# Reading the interface of a minibinder against LC3C

The starting design was a 74-residue minibinder with three helices, aimed at microtubule associated protein 1 light chain 3 gamma (LC3C), an autophagy protein. All structures and changes in binding described here were computed, and none was checked by measurement.

Target sequence: MQPLQTYQVVRPFKQRKSFATRVEEVASIRGKFPTKIPVIVERYQREKYLPLLDKTKFLVPQELTMTQFITIIRSRMALSNTQAFYLLVNNRSLASMSLTLAEVYRNYKDEDGFLYMTYASQEMFGGFLTIGNCKECLLKT

Starting binder: SAARRRLLRRLRRQIRAAKRAMQRKIDERHEEARRRKASGESAEEVRDSFLDLSELAPMLKYLLRLIARYRAAQ

Folding the sequences together gives this model.
């Protein structure tokens, strides 16, 4: 018997959609909803404990804080209060959790206009407290 | 105290209910998007590919307030 997550291989959004298509989607949605931020949230490729989200594309009110946003994402996963949950924002260090999506968007949006985020459990981030891809770096240092 | 334990139980129930209400709203949007796609309505296809969190913001504020009260009562 195998976990359902081992049967679901999901290509990253940038590999599913061309750059031109991604730019067009952002232009369309930002034109209709200029106060909302288009966000892509994907599971870290080597994540072993957190489930996949059923939707990876979000429209987020620009005044929402990162704390509020993470609370929503956690609620969709039915995570216990003890289950760690961390985000990388555009493959970079996690900003202050009190920042609004507007502030994060301005500083971290991709060239295609989407704001990209990757989530992982504390075990993955525990090895990369400053956010990186080497899980063992903190354990050896 | 018994009063504090009763308050904590009430707050836990309210927190679970708020999380379920948010999930129901999300499920409704997914169902609506599936119906539009099945009917061939292409004009809304890009919008429907997103989960719009604007409808969840009031529920989230309420949920965060409940969580803060729970932590203060512990």
């Amino acid at each position: 018997m195998q976990p359902l997550q081992t049967y679901q291989v999901v290509r990253p959004f940038k590999q599913r959609k061309s750059f031109a298509t991604r730019v067009e989607e952002v232009a369309s949605i930002r034109g209709k909803f200029p106060t909302k931020i288009p966000v892509i949230v994907e599971r870290y490729q080597r994540e072993k404990y957190l489930p996949l989200l059923d939707k990876t594309k979000f429209l987020v009110p620009q005044e929402l804080t990162m704390t509020q946003f993470i609370t929503i994402i956690r609620s969709r996963m039915a995570l216990s209060n003890t289950q760690a949950f961390y985000l990388l924002v555009n493959n970079r260090s996690l900003a202050s959790m009190s920042l609004t999506l507007a502030e994060v968007y301005r500083n971290y949006k991709d060239e295609d206009g989407f704001l990209y985020m990757t989530y992982a459990s504390q075990e993955m981030f525990g090895g990369f407290l400053t956010i990186g891809n080497c899980k063992e770096c903190l354990l050896k240092t | 105290s018994a009063a504090r334990r009763r308050l904590l139980r009430r707050l836990r129930r309210q927190i679970r209910a708020a999380k379920r209400a948010m999930q129901r709203k999300i499920d409704e949007r997914h169902e609506e998007a599936r119906r539009r796609k099945a009917s061939g309505e292409s004009a809304e296809e890009v919008r429907d590919s997103f989960l719009d969190l604007s409808e969840l913001a009031p529920m989230l504020k309420y949920l965060l307030r409940l969580i803060a009260r729970y932590r203060a009562a512990q």

The binder's loop between helices 2 and 3 ran alongside a target strand, with binder L51 and L53 making backbone hydrogen bonds to target K57 and L59. Binder F50 sat among target I29, P38, L59 and F114, while binder L53 lay against target F58, V60, F69 and I72. Helix 1 touched target K55 and R76, helix 2 touched target E25, I29 and F33, and helix 3 rested on target Q68, T71 and I72.

Each mutant was compared with the parent sequence, meaning the best design up to that point. Substitutions always refer to the binder.

## 1. F50W

F50, in the loop, packed against target I29, P38, K57, F58, L59 and F114. The predicted effect of tryptophan was positive, and this mutant became the parent sequence.

W50 touched the same residues, so its larger ring probably filled the mostly hydrophobic pocket more completely. Elsewhere, binder E44 gained a salt bridge with target R16, and binder R71 a hydrogen bond to the backbone of target K135.

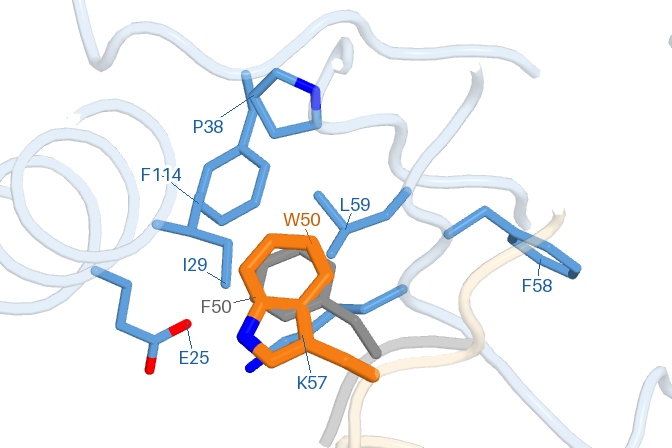
F50W with target I29, P38, L59 and F114, showing the old side chain in gray, the new one in orange and target residues in blue. Only one of the repeated predictions is pictured each time, with dashes for its possible hydrogen bonds; the description keeps to bonds found in a majority of the models.

## 2. L51R

Loop residue L51 lay against target K55, F58 and R76, and its backbone paired with target K57 and L59. Arginine had a roughly neutral predicted effect and was not kept.

R51 preserved the backbone pairing and the packing on target K55 and F58, but brought positive charge close to target K55 and R76. The retained contacts may explain why that unpromising charge was tolerated.

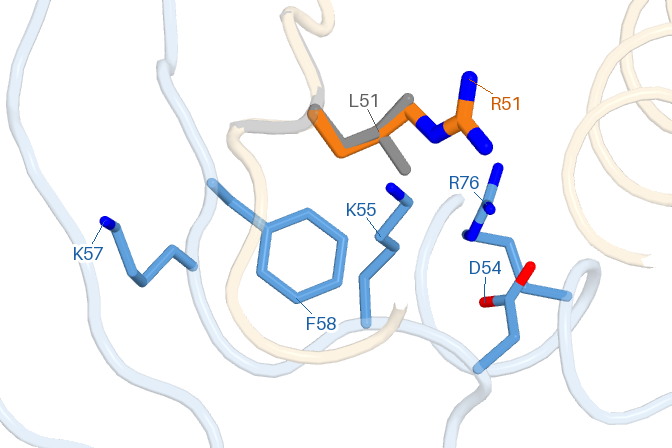
L51R with target K55, F58 and R76.

## 3. R47E

In the parent sequence, R47 of helix 2 touched target V10, L52 and D54 and formed a backbone hydrogen bond with target T56. Reversing its charge had a negative predicted effect, so arginine stayed.

E47 made no lasting contact with the target. Binder D48 gained a salt bridge with target K17, but binder E44 lost its bridge to target R16. A shorter, acidic side chain plausibly suited the neighborhood of target D54 less well.

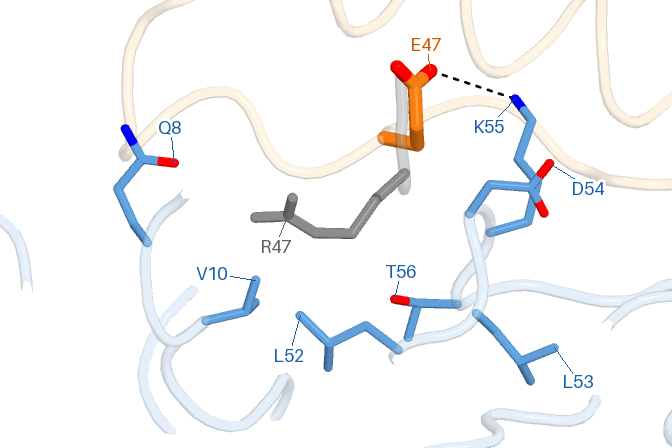
R47E with target V10, L52, D54 and T56.

## 4. E44Y+W50E+L53I

E44 in helix 2 formed a salt bridge with target R16. In the loop, W50 occupied the pocket by target I29 and F114, and L53 packed on target F58, F69 and I72. Together the substitutions had a strongly negative predicted effect and were discarded.

The mutant could not be placed reliably on the target, leaving no new contacts to interpret. Putting a carboxylate in a hydrophobic pocket makes W50E the obvious suspect, but none of the three was tested alone.

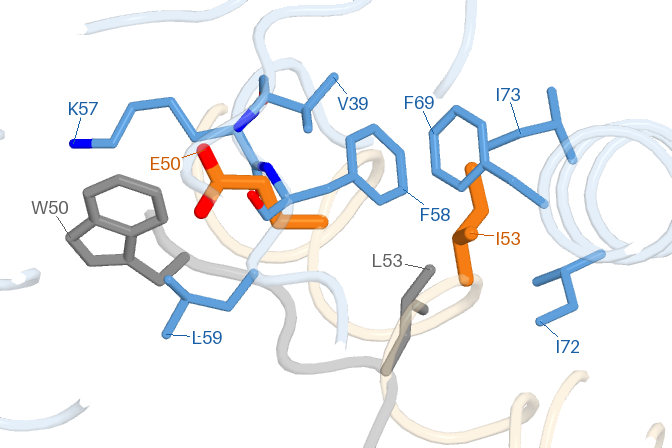
L53I and W50E, overlaid on the parent sequence's pose, with target F58, L59, F69 and I72.

## 5. D48W

D48, at the end of helix 2, touched target F13, formed a salt bridge with target R16 and hydrogen-bonded through its backbone to target K57. For tryptophan the predicted effect was strongly negative, and the parent sequence stood.

The modelled binding position was too uncertain to assign contacts. Tryptophan removed the charge that paired with target R16, and its bulk may also have crowded the entry to the loop.

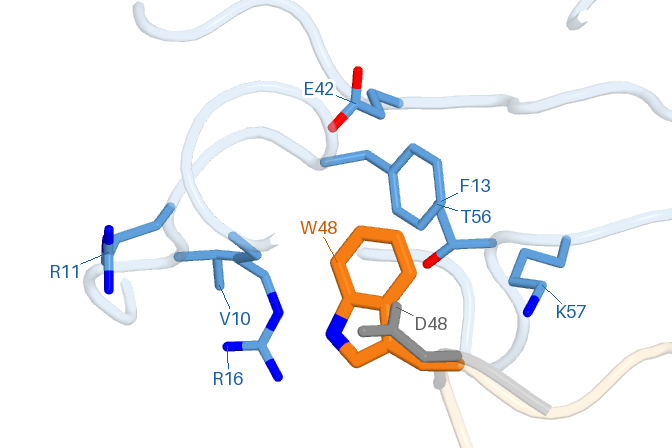
D48W with target F13, R16 and K57.

## 6. A33V

A33 in helix 1 had no persistent target contact. Valine gave a positive predicted effect and was carried forward.

V33 reached target D54, and binder R47 gained packing on target T56, although binder L64 lost contact with target E136. The slightly larger side chain probably closed a small gap against this target loop.

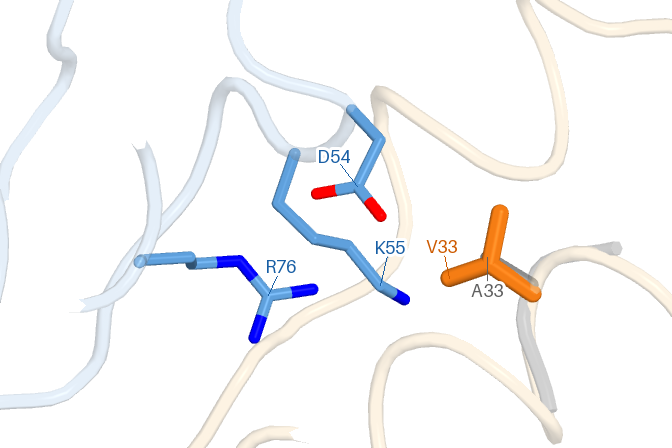
A33V with target D54, K55 and R76.

## 7. V46I

V46 in helix 2 made a backbone hydrogen bond to target K55. With isoleucine the predicted effect was about neutral, and valine remained.

I46 only grazed target D54 and K55, and binder H30 lost its hydrogen bonds to target D54 and the backbone of target R76. The contacts do not explain why these losses cost so little.

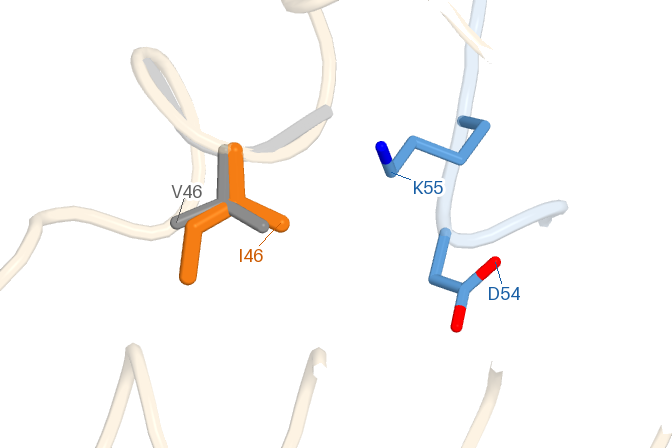
V46I with target D54 and K55.

## 8. R47E

This substitution was now made in the parent sequence carrying V33, where R47 packed on target D54, K55 and T56 and paired with the T56 backbone. The predicted effect was strongly negative, and the mutant was dropped.

E47 formed a salt bridge with target R16 and a hydrogen bond to target T56, but lacked arginine's packing and backbone pairing. Binder D48 gained a bridge to target K17 while leaving target F13, and binder H30 lost its bond to the target R76 backbone. In both backgrounds, new salt bridges apparently failed to make up for the contacts given up.

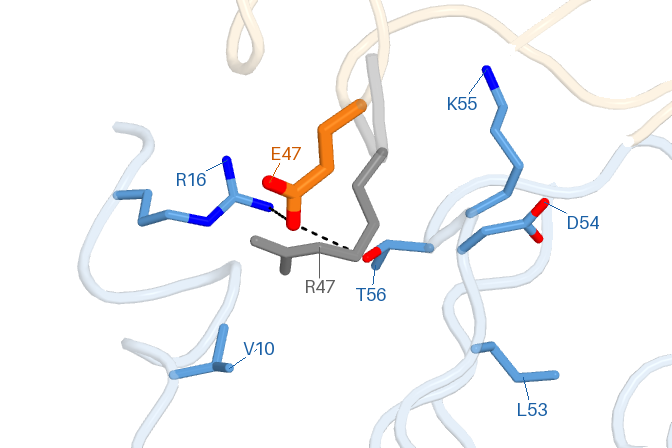
R47E with target R16, D54, K55 and T56.

## 9. R47H+S49E+D52Y

R47 lay along target D54, K55 and T56. In the loop, S49 hydrogen-bonded to target K55, while D52 packed on target L59 and formed a salt bridge with target K36. This combination was rejected, with a large negative predicted effect.

H47 kept the backbone bond to target T56, E49 formed a salt bridge with target K55, and Y52 packed on target F33 and L59. Target K36 lost both its salt bridge and its hydrogen bond from binder S54. That loss may have mattered, though the blame cannot be divided among the substitutions.

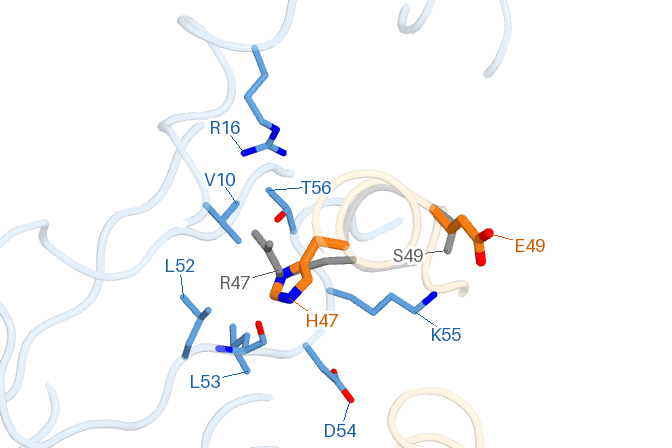
R47H and S49E with target V10, D54, K55 and T56.

## 10. D52E

D52 packed against target K36 and L59, pairing its charge with the lysine. Lengthening it to glutamate had a strongly negative predicted effect, so aspartate was retained.

E52 kept the packing and the salt bridge, and binder L53 even gained contact with target V60. The contacts leave this result unexplained. Aspartate's shorter reach may better support the loop's shape.

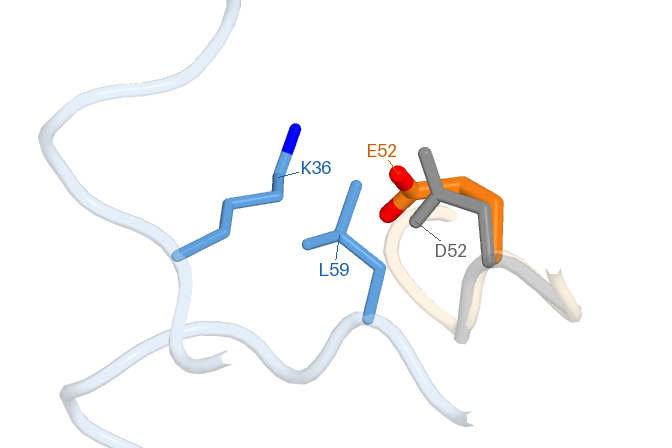
D52E with target K36 and L59.

## 11. R36N+V46I+D48E

R36 in helix 1 sat near the like charge of target K55. V46 hydrogen-bonded to that lysine through its backbone, and D48 contacted target F13, R16 and K57. The joint predicted effect was strongly negative, and nothing was carried forward.

N36 had no regular target contact, and I46 kept the backbone bond. E48 retained its bonds to target R16 and K57 but no longer packed on target F13. Binder I26, H30 and R47 also lost contacts. Since V46I alone was neutral, suspicion falls on R36N, D48E or the combination.

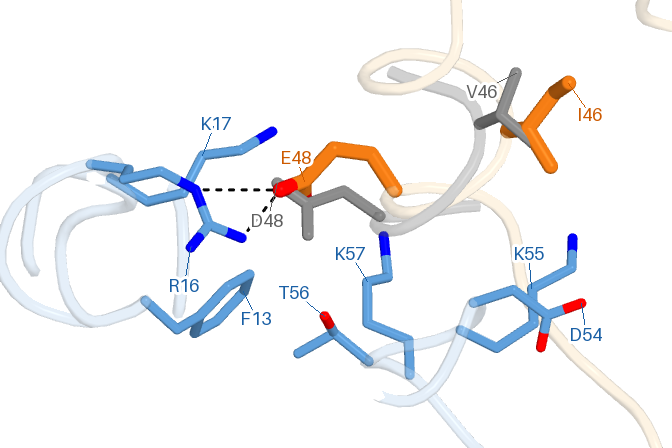
D48E and V46I with target F13, R16, K55 and K57.

## 12. L60I

L60 in helix 3 rested on target Q68, T71 and I72. The predicted effect of isoleucine was essentially neutral, leaving the parent sequence unchanged.

I60 touched the same residues, and binder R12 picked up contact with target T141. Either branched hydrophobic side chain seemed able to cover this patch.

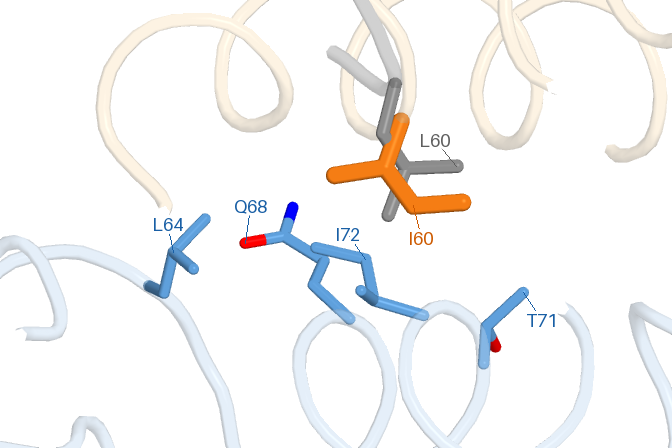
L60I with target Q68, T71 and I72.

## 13. V33I

V33 in helix 1 packed on target D54. Adding a carbon had a negative predicted effect, and valine was kept.

I33 touched target K55 as well as D54, so wider contact did not help. With alanine and isoleucine both behind valine, the space here probably favored an intermediate size.

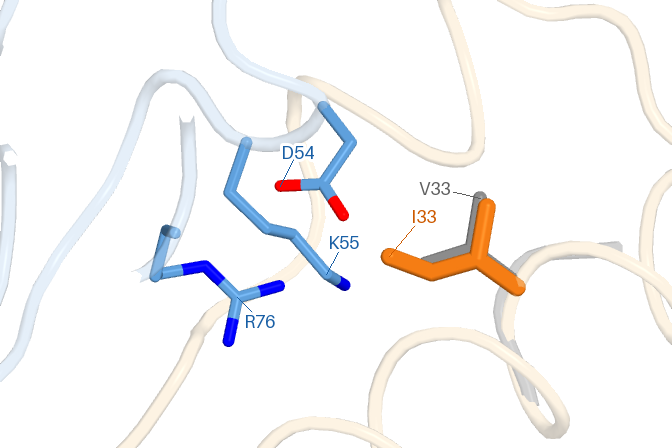
V33I with target D54 and K55.

## 14. L60M

L60 covered the helical patch of target Q68, T71 and I72. For methionine the predicted effect came out negative, and leucine stayed.

M60 reached the same residues, while binder H30 lost its hydrogen bond to target D54. That bond was also lost in the neutral V46I mutant, so it is a weak explanation. Flexible, unbranched methionine may simply have packed less snugly than leucine or isoleucine.

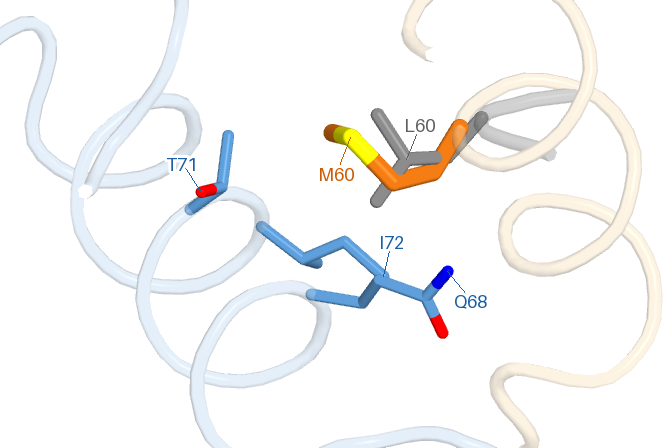
L60M with target Q68, T71 and I72.

## 15. P58R

P58 in helix 3 made no sustained contact with the target. Arginine's predicted effect was positive, and the mutant became the parent sequence.

R58 did not engage the target either, but neighboring binder A57 gained packing on target L64. The benefit was probably indirect: replacing proline restores a backbone NH and may have let helix 3 settle closer.

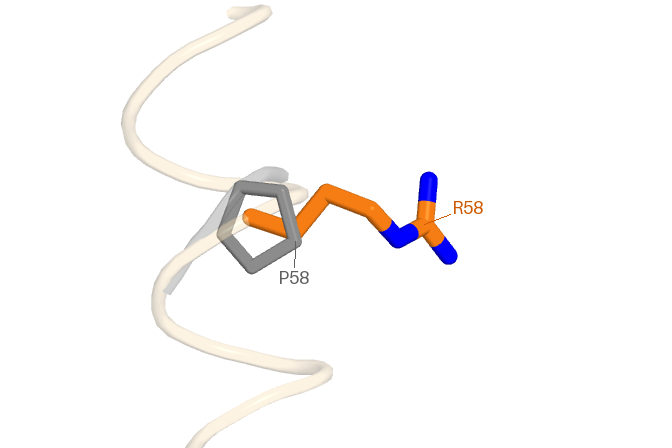
P58R, with no target residue near enough to be drawn.

## 16. M22F+R29H+S39A

All three positions were in helix 1. M22 and S39 had no stable target contacts, and R29 only brushed target R76. The combined predicted effect was positive, and all three were kept.

F22 packed on target I72 and S75, H29 still just brushed target R76, and A39 stayed clear of the target. Binder L51 lost its packing on target R76. The new aromatic contact is a plausible source of the gain, but no mutant isolated it.

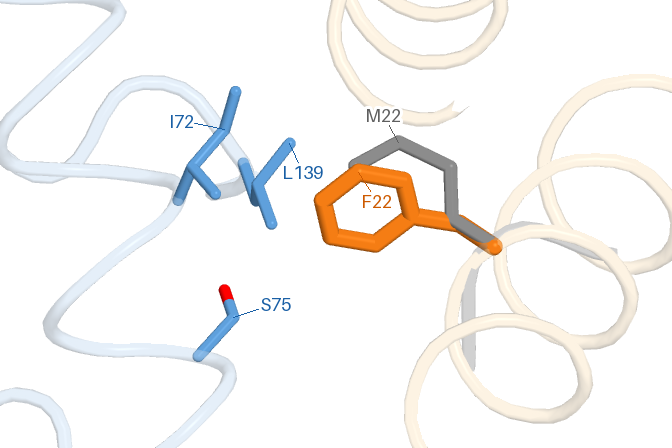
M22F with target I72, S75 and L139.

## The resulting design

The best design carried M22F+R29H+A33V+S39A+F50W+P58R. Its predicted binding was far better than that of the start, and its interface was modelled with confidence.

Final binder: SAARRRLLRRLRRQIRAAKRAFQRKIDEHHEEVRRRKAAGESAEEVRDSWLDLSELARMLKYLLRLIARYRAAQ

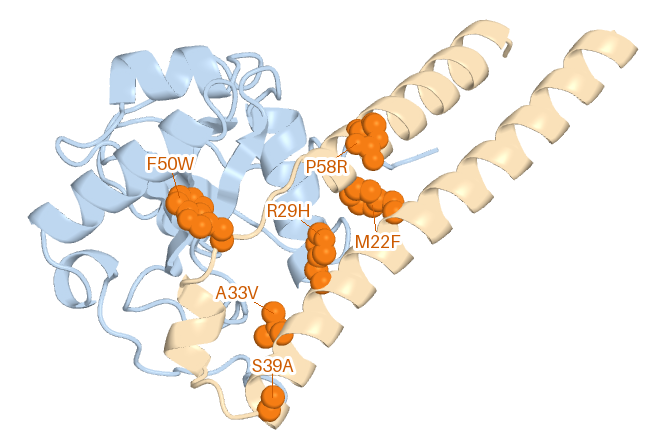
The whole final complex, with the target in pale blue, the binder in pale orange and side chains that differ from the start as orange spheres.

## What this target wants from a binder

The predictions favored a loop whose backbone pairs with target K57 and L59, flanked by hydrophobic anchors. Tryptophan was preferred at binder position 50, in the pocket by target I29, P38 and F114, and leucine was retained at 53, against target F58, F69 and I72. Between them, binder position 51 tolerated arginine, while 52 favored aspartate facing target K36.

Ahead of the loop, the models favored binder R47 along target D54 to T56 and binder D48 by target F13 and R16. On the helices, they preferred valine at binder position 33, leucine or isoleucine at 60, and arginine over proline at 58. Binder F22 against target I72 and S75 looked useful, though only tested with other substitutions.

The predictions argued against glutamate at binder position 47 or 52, tryptophan at 48, isoleucine at 33 and methionine at 60. Keeping a charge or adding a contact did not ensure better predicted binding, and side-chain length and shape appeared to count as well.